# Editing an antibody Fv against a HicB family antitoxin

The target is a type II toxin-antitoxin system HicB family antitoxin from Planctomycetota, possibly just one domain of it: MLAEAGRIASTYSYVVEPSEEAGGYFGRTLELPYVMGDGRTQEACIDSVREATICAIATMLERGESPPEGATSPRSEQVNIRLTAMERLRIDLEARRAGFRSVSDYIRTAALRGTD

The starting binder is an antibody Fv with a heavy chain (HC) and a light chain (LC): VH: EVQLVESGGGLVQPGGSLRLSCAASGLTSVFFQMSWVRQAPGKGLEWVSVFFGRHFPYNADSVKGRFTISRDNSKNTLYLQMNSLRAEDTAVYYCARMDYFEPQEVWGQGTTVTVSS VL: DIQMTQSPSSLSASVGDRVTITCRASQSIGNFLNWYQQKPGKAPKLLIYAANYLQSGVPSRFSGSGSGTDFTLTISSLQPEDFAIYYCQEFGYYPRGGTFGPGTKVDIK

Predicted complex (target, then binder):
């Protein structure tokens, strides 16, 4: 159970946000957003949320529940779109504001928000 | 097993201050969220303040600048310092706790705050 | 800010009835919605988390469904102990407290 939970958790995406008010970092798991973590550094925060995620997945497996599919599972499908220059600029800016490293990651996340 | 007991409620005049306590027993060392949720007479539930883990307080806009949530780890106690109290702060104040890894919530019985002259 | 609404604000039902309560968010919150039951003079009790997961110890007659903006709590066969006020709460994408819906009162008869 723990070994399988660890394997599943390795496919999950973790969001880390700075807290200007508290002077540290807050983390949550995209696939299980009630699962949280925190830390004074980004690394400590990621470790905290990952550990909590492993525990959550292990609990689900013990109950016979199916954990969600990890967001970092291999991506085998591609969709091509065309954008105006202004659309591309706006999407680039929104991706940057949301803390994404690539436009592709932002577009995928935004398009899938609210599904499931 | 975690149990939560609130205290510190009472009658206070507008502009006054009050400090609520939430004593926890049976806590583990695992990270968790603790919060204050209030309910005005005849009204619904409203979150007031939340403390994530050991370091991260957040307050609702309606109480920001007036209320301060804090935690004393040596006493396993969560506090809500309420300053500049107004009549609309009159409510039952509940303390609640949720583990980061399991969505089991534990609530206290509530403590009543009445703000009136 | 996310606004939460609930429908109906109150209802009357008989023991054995199927009861359906809806909750609507002003913007998509995925499946990040909790349902609570509160009886007079008591603290709220978590029934359903993440839209459709039943909390431990909650009877199976309770179920949740929905995603995005529209969510439903269903009680398949109402029991005398189910007369209470039911609240939804979003716990969306923020590391903050979540907004509660205004509540739905379920009365006998």
């Amino acid at each position: 159970m723990l070994a399988e939970a660890g394997r599943i958790a390795s496919t999950y995406s973790y969001v880390v946000e700075p807290s200007e008010e508290a002077g540290g970092y807050f983390g949550r798991t995209l696939e299980l957003p009630y699962v949280m973590g925190d830390g004074r550094t980004q690394e400590a925060c990621i470790d905290s949320v990952r550990e909590a995620t492993i525990c959550a997945i292990a609990t689900m497996l013990e109950r016979g529940e199916s954990p969600p599919e990890g967001a970092t599972s291999p991506r085998s499908e591609q969709v091509n779109i065309r954008l105006t220059a202004m659309e591309r600029l706006r999407i680039d800016l929104e991706a940057r504001r949301a803390g994404f490293r690539s436009v592709s990651d932002y577009i995928r996340t935004a398009a899938l928000r609210g599904t499931d | 097993e975690v149990q939560l007991v609130e205290s510190g409620g009472g009658l206070v005049q507008p502009g006054g201050s009050l400090r609520l306590s939430c004593a926890a027993s049976g806590l583990t060392s695992v990270f968790f969220q603790m919060s204050w949720v209030r309910q005005a007479p005849g009204k619904g539930l409203e979150w007031v303040s939340v403390f994530f883990g050991r370091h991260f307080p957040y307050n609702a806009d309606s109480v920001k600048g007036r209320f301060t949530i804090s935690r004393d780890n040596s006493k396993n106690t969560l506090y809500l310092q309420m300053n500049s109290l107004r009549a609309e702060d009159t409510a039952v104040y509940y303390c609640a706790r949720m583990d980061y890894f399991e969505p089991q919530e534990v609530w206290g019985q509530g403590t009543t705050v009445t703000v009136s002259s | 800010d996310i606004q939460m609404t609930q429908s109906p604000s109150s209802l009357s039902a008989s023991v054995g009835d199927r009861v359906t309560i809806t909750c609507r968010a002003s913007q998509s919150i995925g499946n990040f919605l909790n349902w609570y039951q509160q009886k007079p003079g008591k603290a709220p009790k978590l029934l359903i988390y993440a839209a459709n997961y039943l909390q431990s110890g909650v009877p199976s007659r309770f179920s949740g469904s929905g995603s995005g903006t529209d969510f439903t709590l269903t009680i398949s066969s109402l029991q005398p102990e189910d007369f209470a006020i039911y609240y939804c709460q979003e716990f969306g994408y923020y590391p903050r407290g979540g907004t509660f819906g205004p509540g739905t009162k379920v009365d006998i008869k």

Numbering runs sequentially along each chain, rather than by an antibody scheme. Binder residues carry HC or LC, and all others belong to the target. The site includes a strand surface (Gly24, Phe26, Arg28 and Met36 through Gly39), helical residues (Glu21, Ala22, Glu51, Ala52, Cys55, Ala56, Thr59 and Arg63), and loop residues such as Pro33, Tyr34, Arg40 and Glu65.

However plausible they seem, all structures and binding effects here are computed, not measured.

## LC Y93R/Y94P

The starting design has no reliable pose, so these two CDR-L3 tyrosines have no contacts to describe. What happens when they become arginine and proline?

The variant is a far better predicted binder and becomes the running best. LC Pro94 rests against Phe26, while LC Arg93 makes no lasting contact. Proline may stiffen the loop while offering the aromatic ring a nonpolar surface, but the two edits cannot be credited separately.

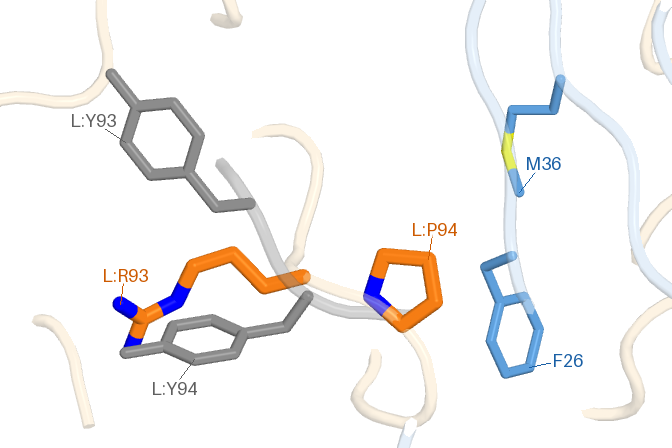
LC Y93R/Y94P near Phe26 and Met36, with old side chains in gray, new ones in orange and target residues in blue. Dashes in these pictures mark polar contacts in a single prediction; only those that persist from model to model count as bonds in the text.

## LC P95I

The neighboring LC Pro95 lies against Glu21 and Ala22. How does isoleucine, also nonpolar, do in its place?

It scores far below the running best, and the model can no longer place the binder with confidence. Proline's compact ring or its restraint on the backbone probably matters more here than hydrophobicity alone.

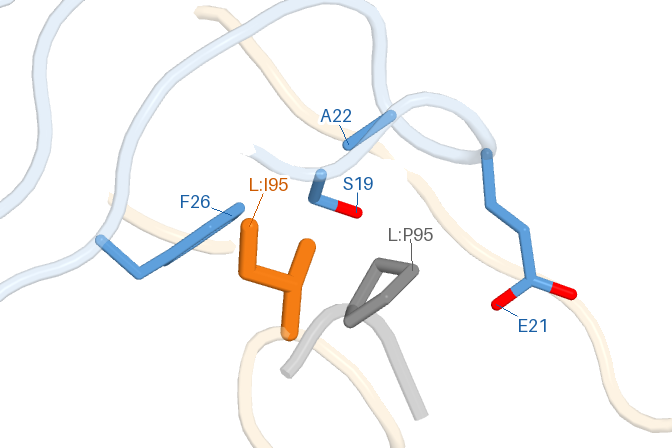
LC P95I beside Ser19, Glu21, Ala22 and Phe26.

## HC F52R/F56M/Y100D

In CDR-H2, HC Phe52 touches Phe26 and Met36, and HC Phe56 covers Ala22, Gly24, Phe26 and Asp38 through Arg40. In CDR-H3, HC Tyr100 lies along Met36 through Asp38, with a backbone hydrogen bond to Met36 and another hydrogen bond to Asp38. What follows from replacing all three?

By the model, this variant is far less likely to bind, and no dependable pose emerges. Losing three rings probably strips much of the packing from the strands, though no single edit can be blamed.

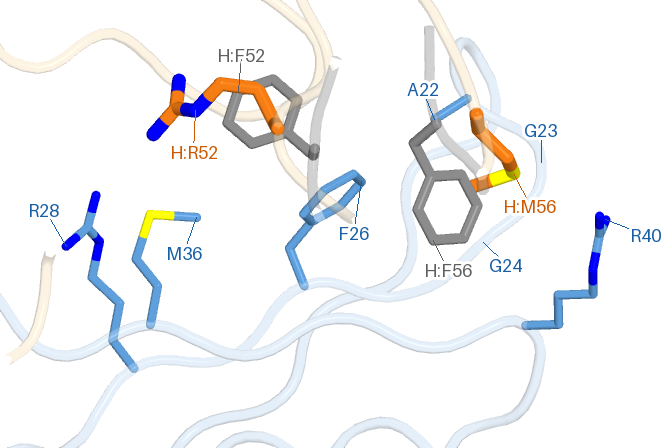
HC F52R and F56M near Gly24, Phe26, Arg28, Met36 and Arg40.

## HC F101V/E102V with LC F32Y

HC Phe101 sits on Ala52, Cys55 and Ala56, HC Glu102 forms a salt bridge with Arg63, and LC Phe32 meets Arg28 and Pro33. What do two valines and a tyrosine make of these contacts?

Together they are expected to enhance affinity, and all three enter the running best. HC Val101 and LC Tyr32 keep their predecessors' partners, while HC Val102 trades the salt bridge for packing on Thr59. Elsewhere, HC Phe31 gains Ala52, HC Phe52 gains Asp38 and LC Ala50 gains Pro33, although HC Tyr100 loses its backbone bond to Met36. A less bulky CDR-H3 may let neighboring loops settle closer, but each edit's share is unknown.

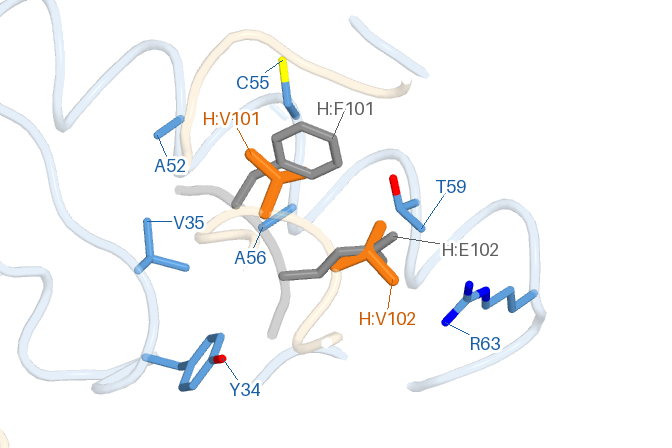
HC F101V/E102V facing Ala52, Cys55, Ala56, Thr59 and Arg63.

## HC D99F with LC Y32G

HC Asp99 only grazes Tyr34, whereas LC Tyr32 leans on Arg28 and Pro33. What if a ring is added at the first position and removed from the second?

The result is a much poorer predicted binder, in a shifted pose. HC Phe99 merely brushes Val35, and LC Gly32 holds no steady contact. HC Gln33 finds hydrogen bonds to the target backbone, but HC Phe31 leaves Glu51 and Ala52. The new ring seems not to repay the lost one, though either edit could cause the shift.

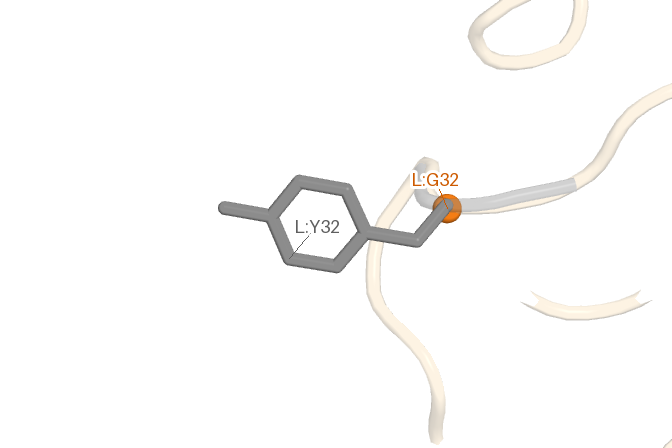
LC Y32G, with the earlier binder laid onto the variant's pose.

## HC Y100S/V101L

HC Tyr100 now rests on Met36, and HC Val101 on Ala52, Cys55 and Ala56. How does the loop respond when one shrinks and the other grows?

This variant is far inferior by the score, and the binder moves. HC Ser100 scarcely reaches Val35, and HC Leu101 lands on Thr59 instead. CDR-H2 picks up hydrogen bonds to Asp38, but HC His55 loses Arg40. The lost cover over Met36, a poor fit for leucine, or both may be responsible.

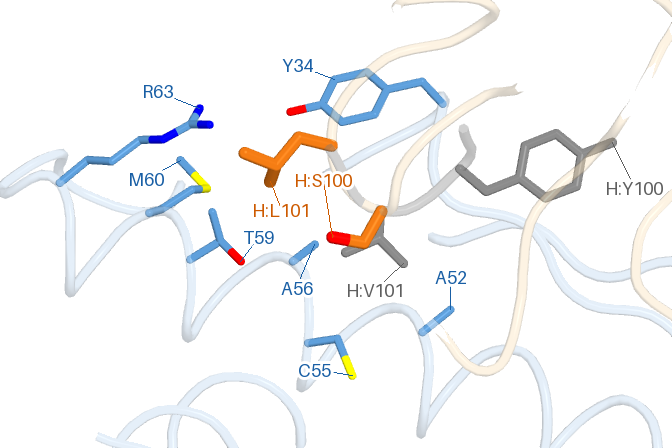
HC Y100S/V101L near Tyr34, Ala52, Cys55, Ala56 and Thr59.

## HC F31H/F56K

HC Phe31 lies against Glu51 and Ala52, and HC Phe56 spans Gly24, Phe26 and Asp38 through Arg40. Both patches include an acid, so how do histidine and lysine fare?

They are expected to reduce affinity sharply. In an altered pose, HC His31 just skims Ser48 and HC Lys56 just skims Ala22. Neither pairs with the nearby acid, which suggests that the phenylalanines offer shape and surface that these polar groups do not replace.

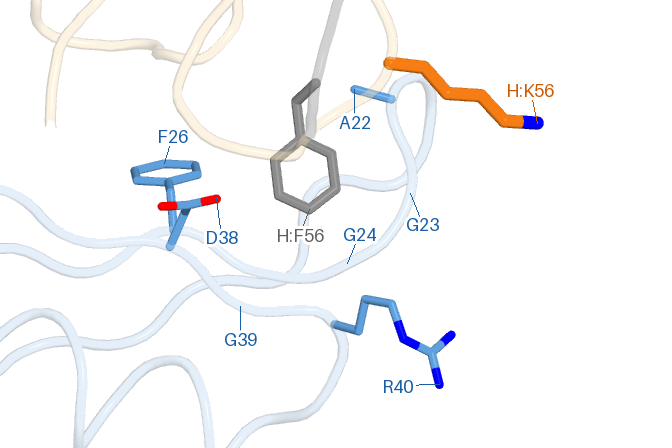
HC F56K near Ala22, Gly24, Phe26, Asp38 and Arg40.

## HC F31I/Y100D

Here HC Phe31, on Glu51 and Ala52, becomes isoleucine, and HC Tyr100, on Met36, becomes aspartate. Where does this pair land?

It scores below the running best. HC Ile31 has no stable partner, and HC Asp100 makes only glancing contact with Val35, Met36 and Ala52. Both replacements may be too short to reach where the rings did.

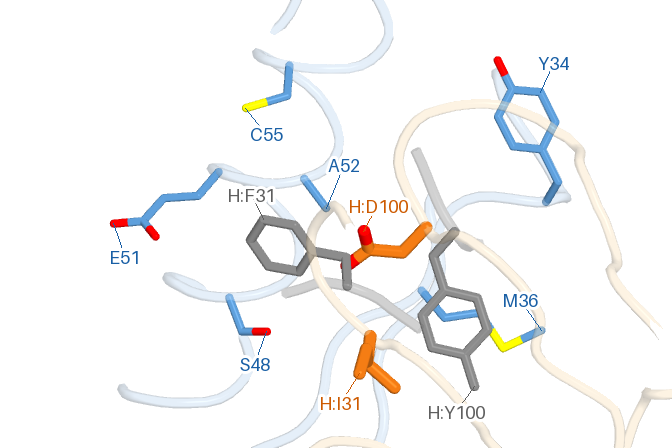
HC F31I/Y100D near Tyr34, Met36, Glu51 and Ala52.

## LC Y49P

LC Tyr49, a framework residue just before CDR-L2, presses against Tyr34. What does proline do here?

The variant is superior by the score and becomes the running best. LC Pro49 has no steady target contact, so its own contacts do not explain the gain. However, HC Phe31 reaches Cys55, the HC Val102 backbone hydrogen-bonds to Arg63, and LC Tyr53 bonds to the backbone of Glu31. The benefit may come indirectly, through repositioned loops.

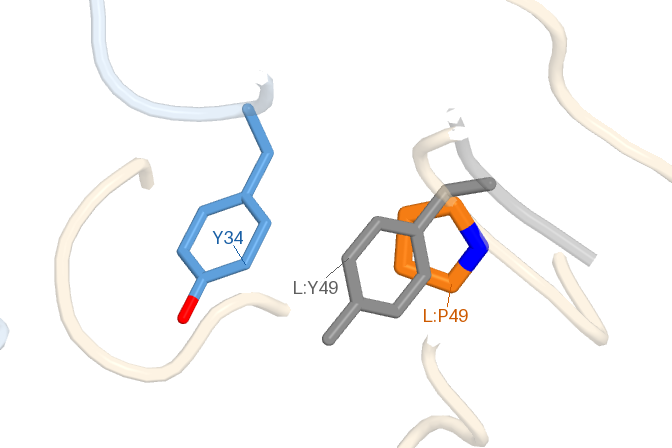
LC Y49P next to Tyr34.

## HC V101D

HC Val101 now touches Cys55 and Ala56. What happens when a charge is placed against this largely nonpolar patch?

Predicted binding is about unchanged, and the running best keeps valine. HC Asp101 meets the same two residues. Since the two side chains are similar in size, fit may count for more than polarity here.

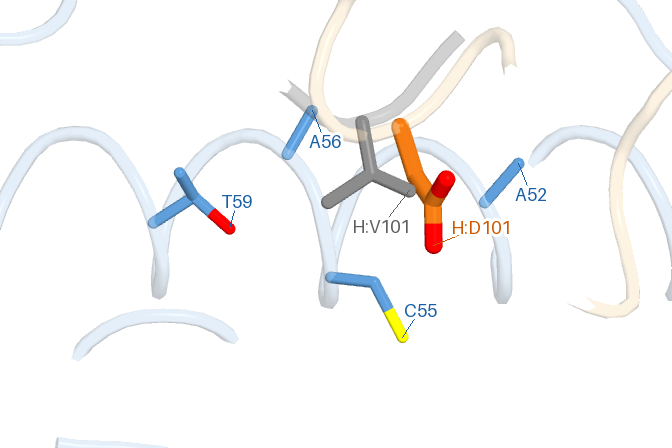
HC V101D facing Ala52, Cys55, Ala56 and Thr59.

## HC F56L

HC Phe56 still covers Gly24, Phe26 and Asp38 through Arg40. How does leucine compare when nothing else changes?

It makes a far poorer predicted binder. HC Leu56 reaches only Ala22 and Asp38, while HC Tyr58 loses its hydrogen bond to Glu21 and LC Pro95 loses Ala22. Gly24 and Gly39 lack side chains, leaving a surface that probably suits a flat ring better than a branched chain. The earlier methionine and lysine variants fit this reading.

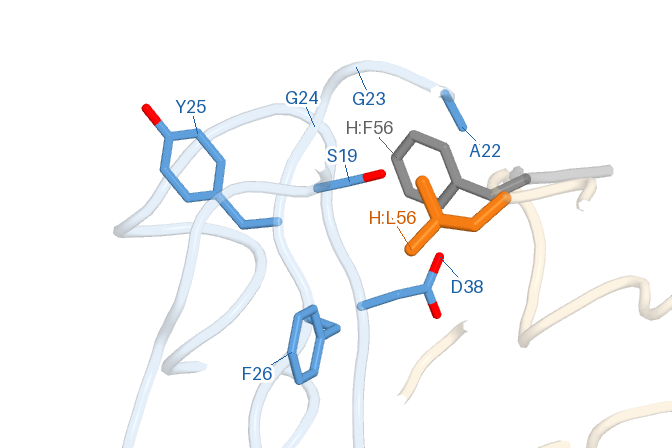
HC F56L near Ala22, Gly24, Phe26 and Asp38.

## HC V102Q

HC Val102 hydrogen-bonds to Arg63 through its backbone. What difference does a longer, polar side chain make?

By the model, the variant is more likely to bind, and it takes over as the running best. HC Gln102 keeps the backbone bond and adds a second hydrogen bond to Arg63. LC Tyr53 also swaps Glu31 and Pro33 for a hydrogen bond to Glu65. The amide plausibly helps by accepting a bond from arginine, though the earlier glutamate shows that pairing with Arg63 need not be the whole story.

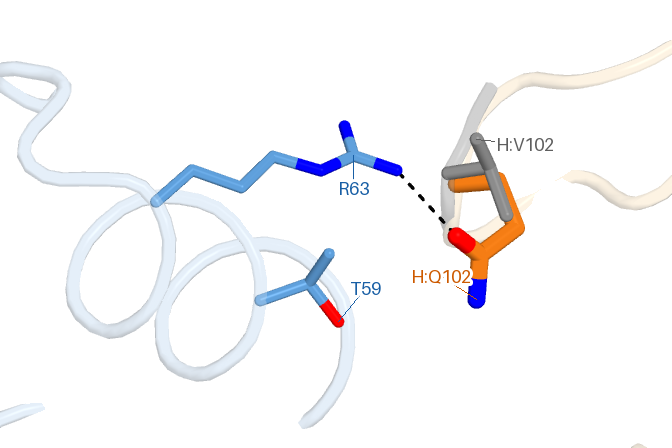
HC V102Q beside Thr59 and Arg63.

## LC F91E

The backbone of LC Phe91 hydrogen-bonds to Arg28. How does an acidic side chain perform beside this arginine?

The edit is expected to reduce affinity greatly. LC Glu91 does form a salt bridge with Arg28, and LC Arg93 forms another with Glu17. Yet LC Asn31 loses Pro33, LC Ala50 loses Tyr34, and LC Tyr53 loses Glu65. The phenylalanine may support the light chain's loops in a way that new charge pairs cannot offset.

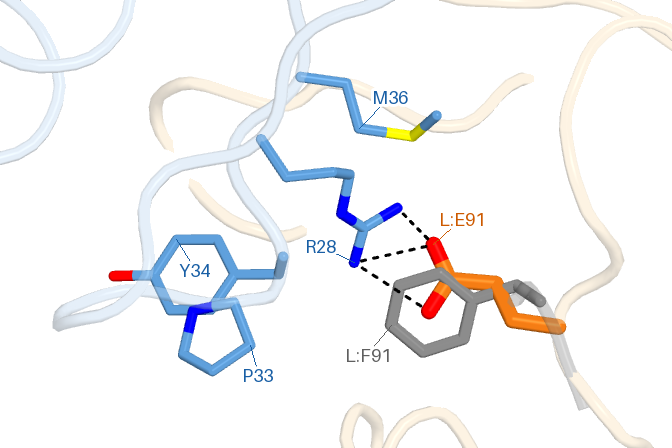
LC F91E near Arg28, Pro33, Tyr34 and Met36.

## HC Y58F/Y100L with LC P95G

HC Tyr58 both touches and hydrogen-bonds to Glu21, HC Tyr100 rests on Met36, and LC Pro95 meets Ala22 and Phe26. What comes of trimming all three?

The variant scores below the running best. HC Phe58 stays against Glu21 without the hydrogen bond, and LC Gly95 hardly reaches Phe26. HC Leu100 keeps Met36 and restores the backbone bond to it, but HC Gln102 loses its backbone bond to Arg63. The missing hydroxyl and looser CDR-L3 are plausible costs, although neither is isolated.

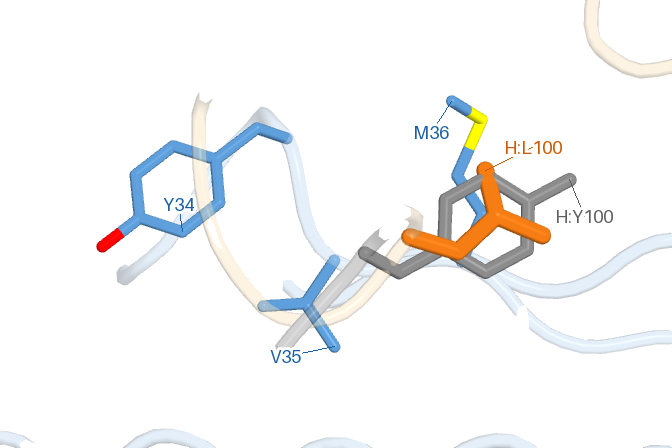
HC Y100L near Tyr34, Val35 and Met36.

## What this target wants

The best design overall carries HC F101V/E102Q and LC F32Y/Y49P/Y93R/Y94P. It scores far above the start and has a confidently predicted interface: VH: EVQLVESGGGLVQPGGSLRLSCAASGLTSVFFQMSWVRQAPGKGLEWVSVFFGRHFPYNADSVKGRFTISRDNSKNTLYLQMNSLRAEDTAVYYCARMDYVQPQEVWGQGTTVTVSS VL: DIQMTQSPSSLSASVGDRVTITCRASQSIGNYLNWYQQKPGKAPKLLIPAANYLQSGVPSRFSGSGSGTDFTLTISSLQPEDFAIYYCQEFGRPPRGGTFGPGTKVDIK

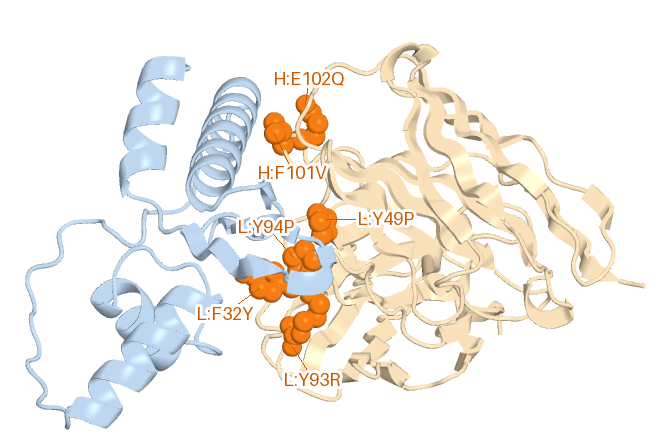
The final complex, with the target in pale blue, the binder in pale orange and side chains that differ from the start as orange spheres.

The predictions favor aromatic cover for the strands, most clearly HC Phe56 over Gly24, Phe26 and Gly39. HC Phe52 and HC Tyr100 on Met36, HC Phe31 on Glu51 and Ala52, and LC Tyr32 on Arg28 and Pro33 also look worth keeping, though these rings were removed only alongside other edits. LC Pro94 and LC Pro95 supply compact packing around Phe26.

Against the helix, the model accepts a small side chain at HC 101, either valine or aspartate. It favors glutamine over valine at HC 102, facing Arg63, and proline over tyrosine at LC 49. HC Tyr58 and HC Lys64 provide polar partners for Glu21, as LC Tyr53 does for Glu65.

The predictions argue against swapping HC Phe56 or LC Pro95 for a branched hydrophobic residue, and against giving up LC Phe91 for a salt bridge.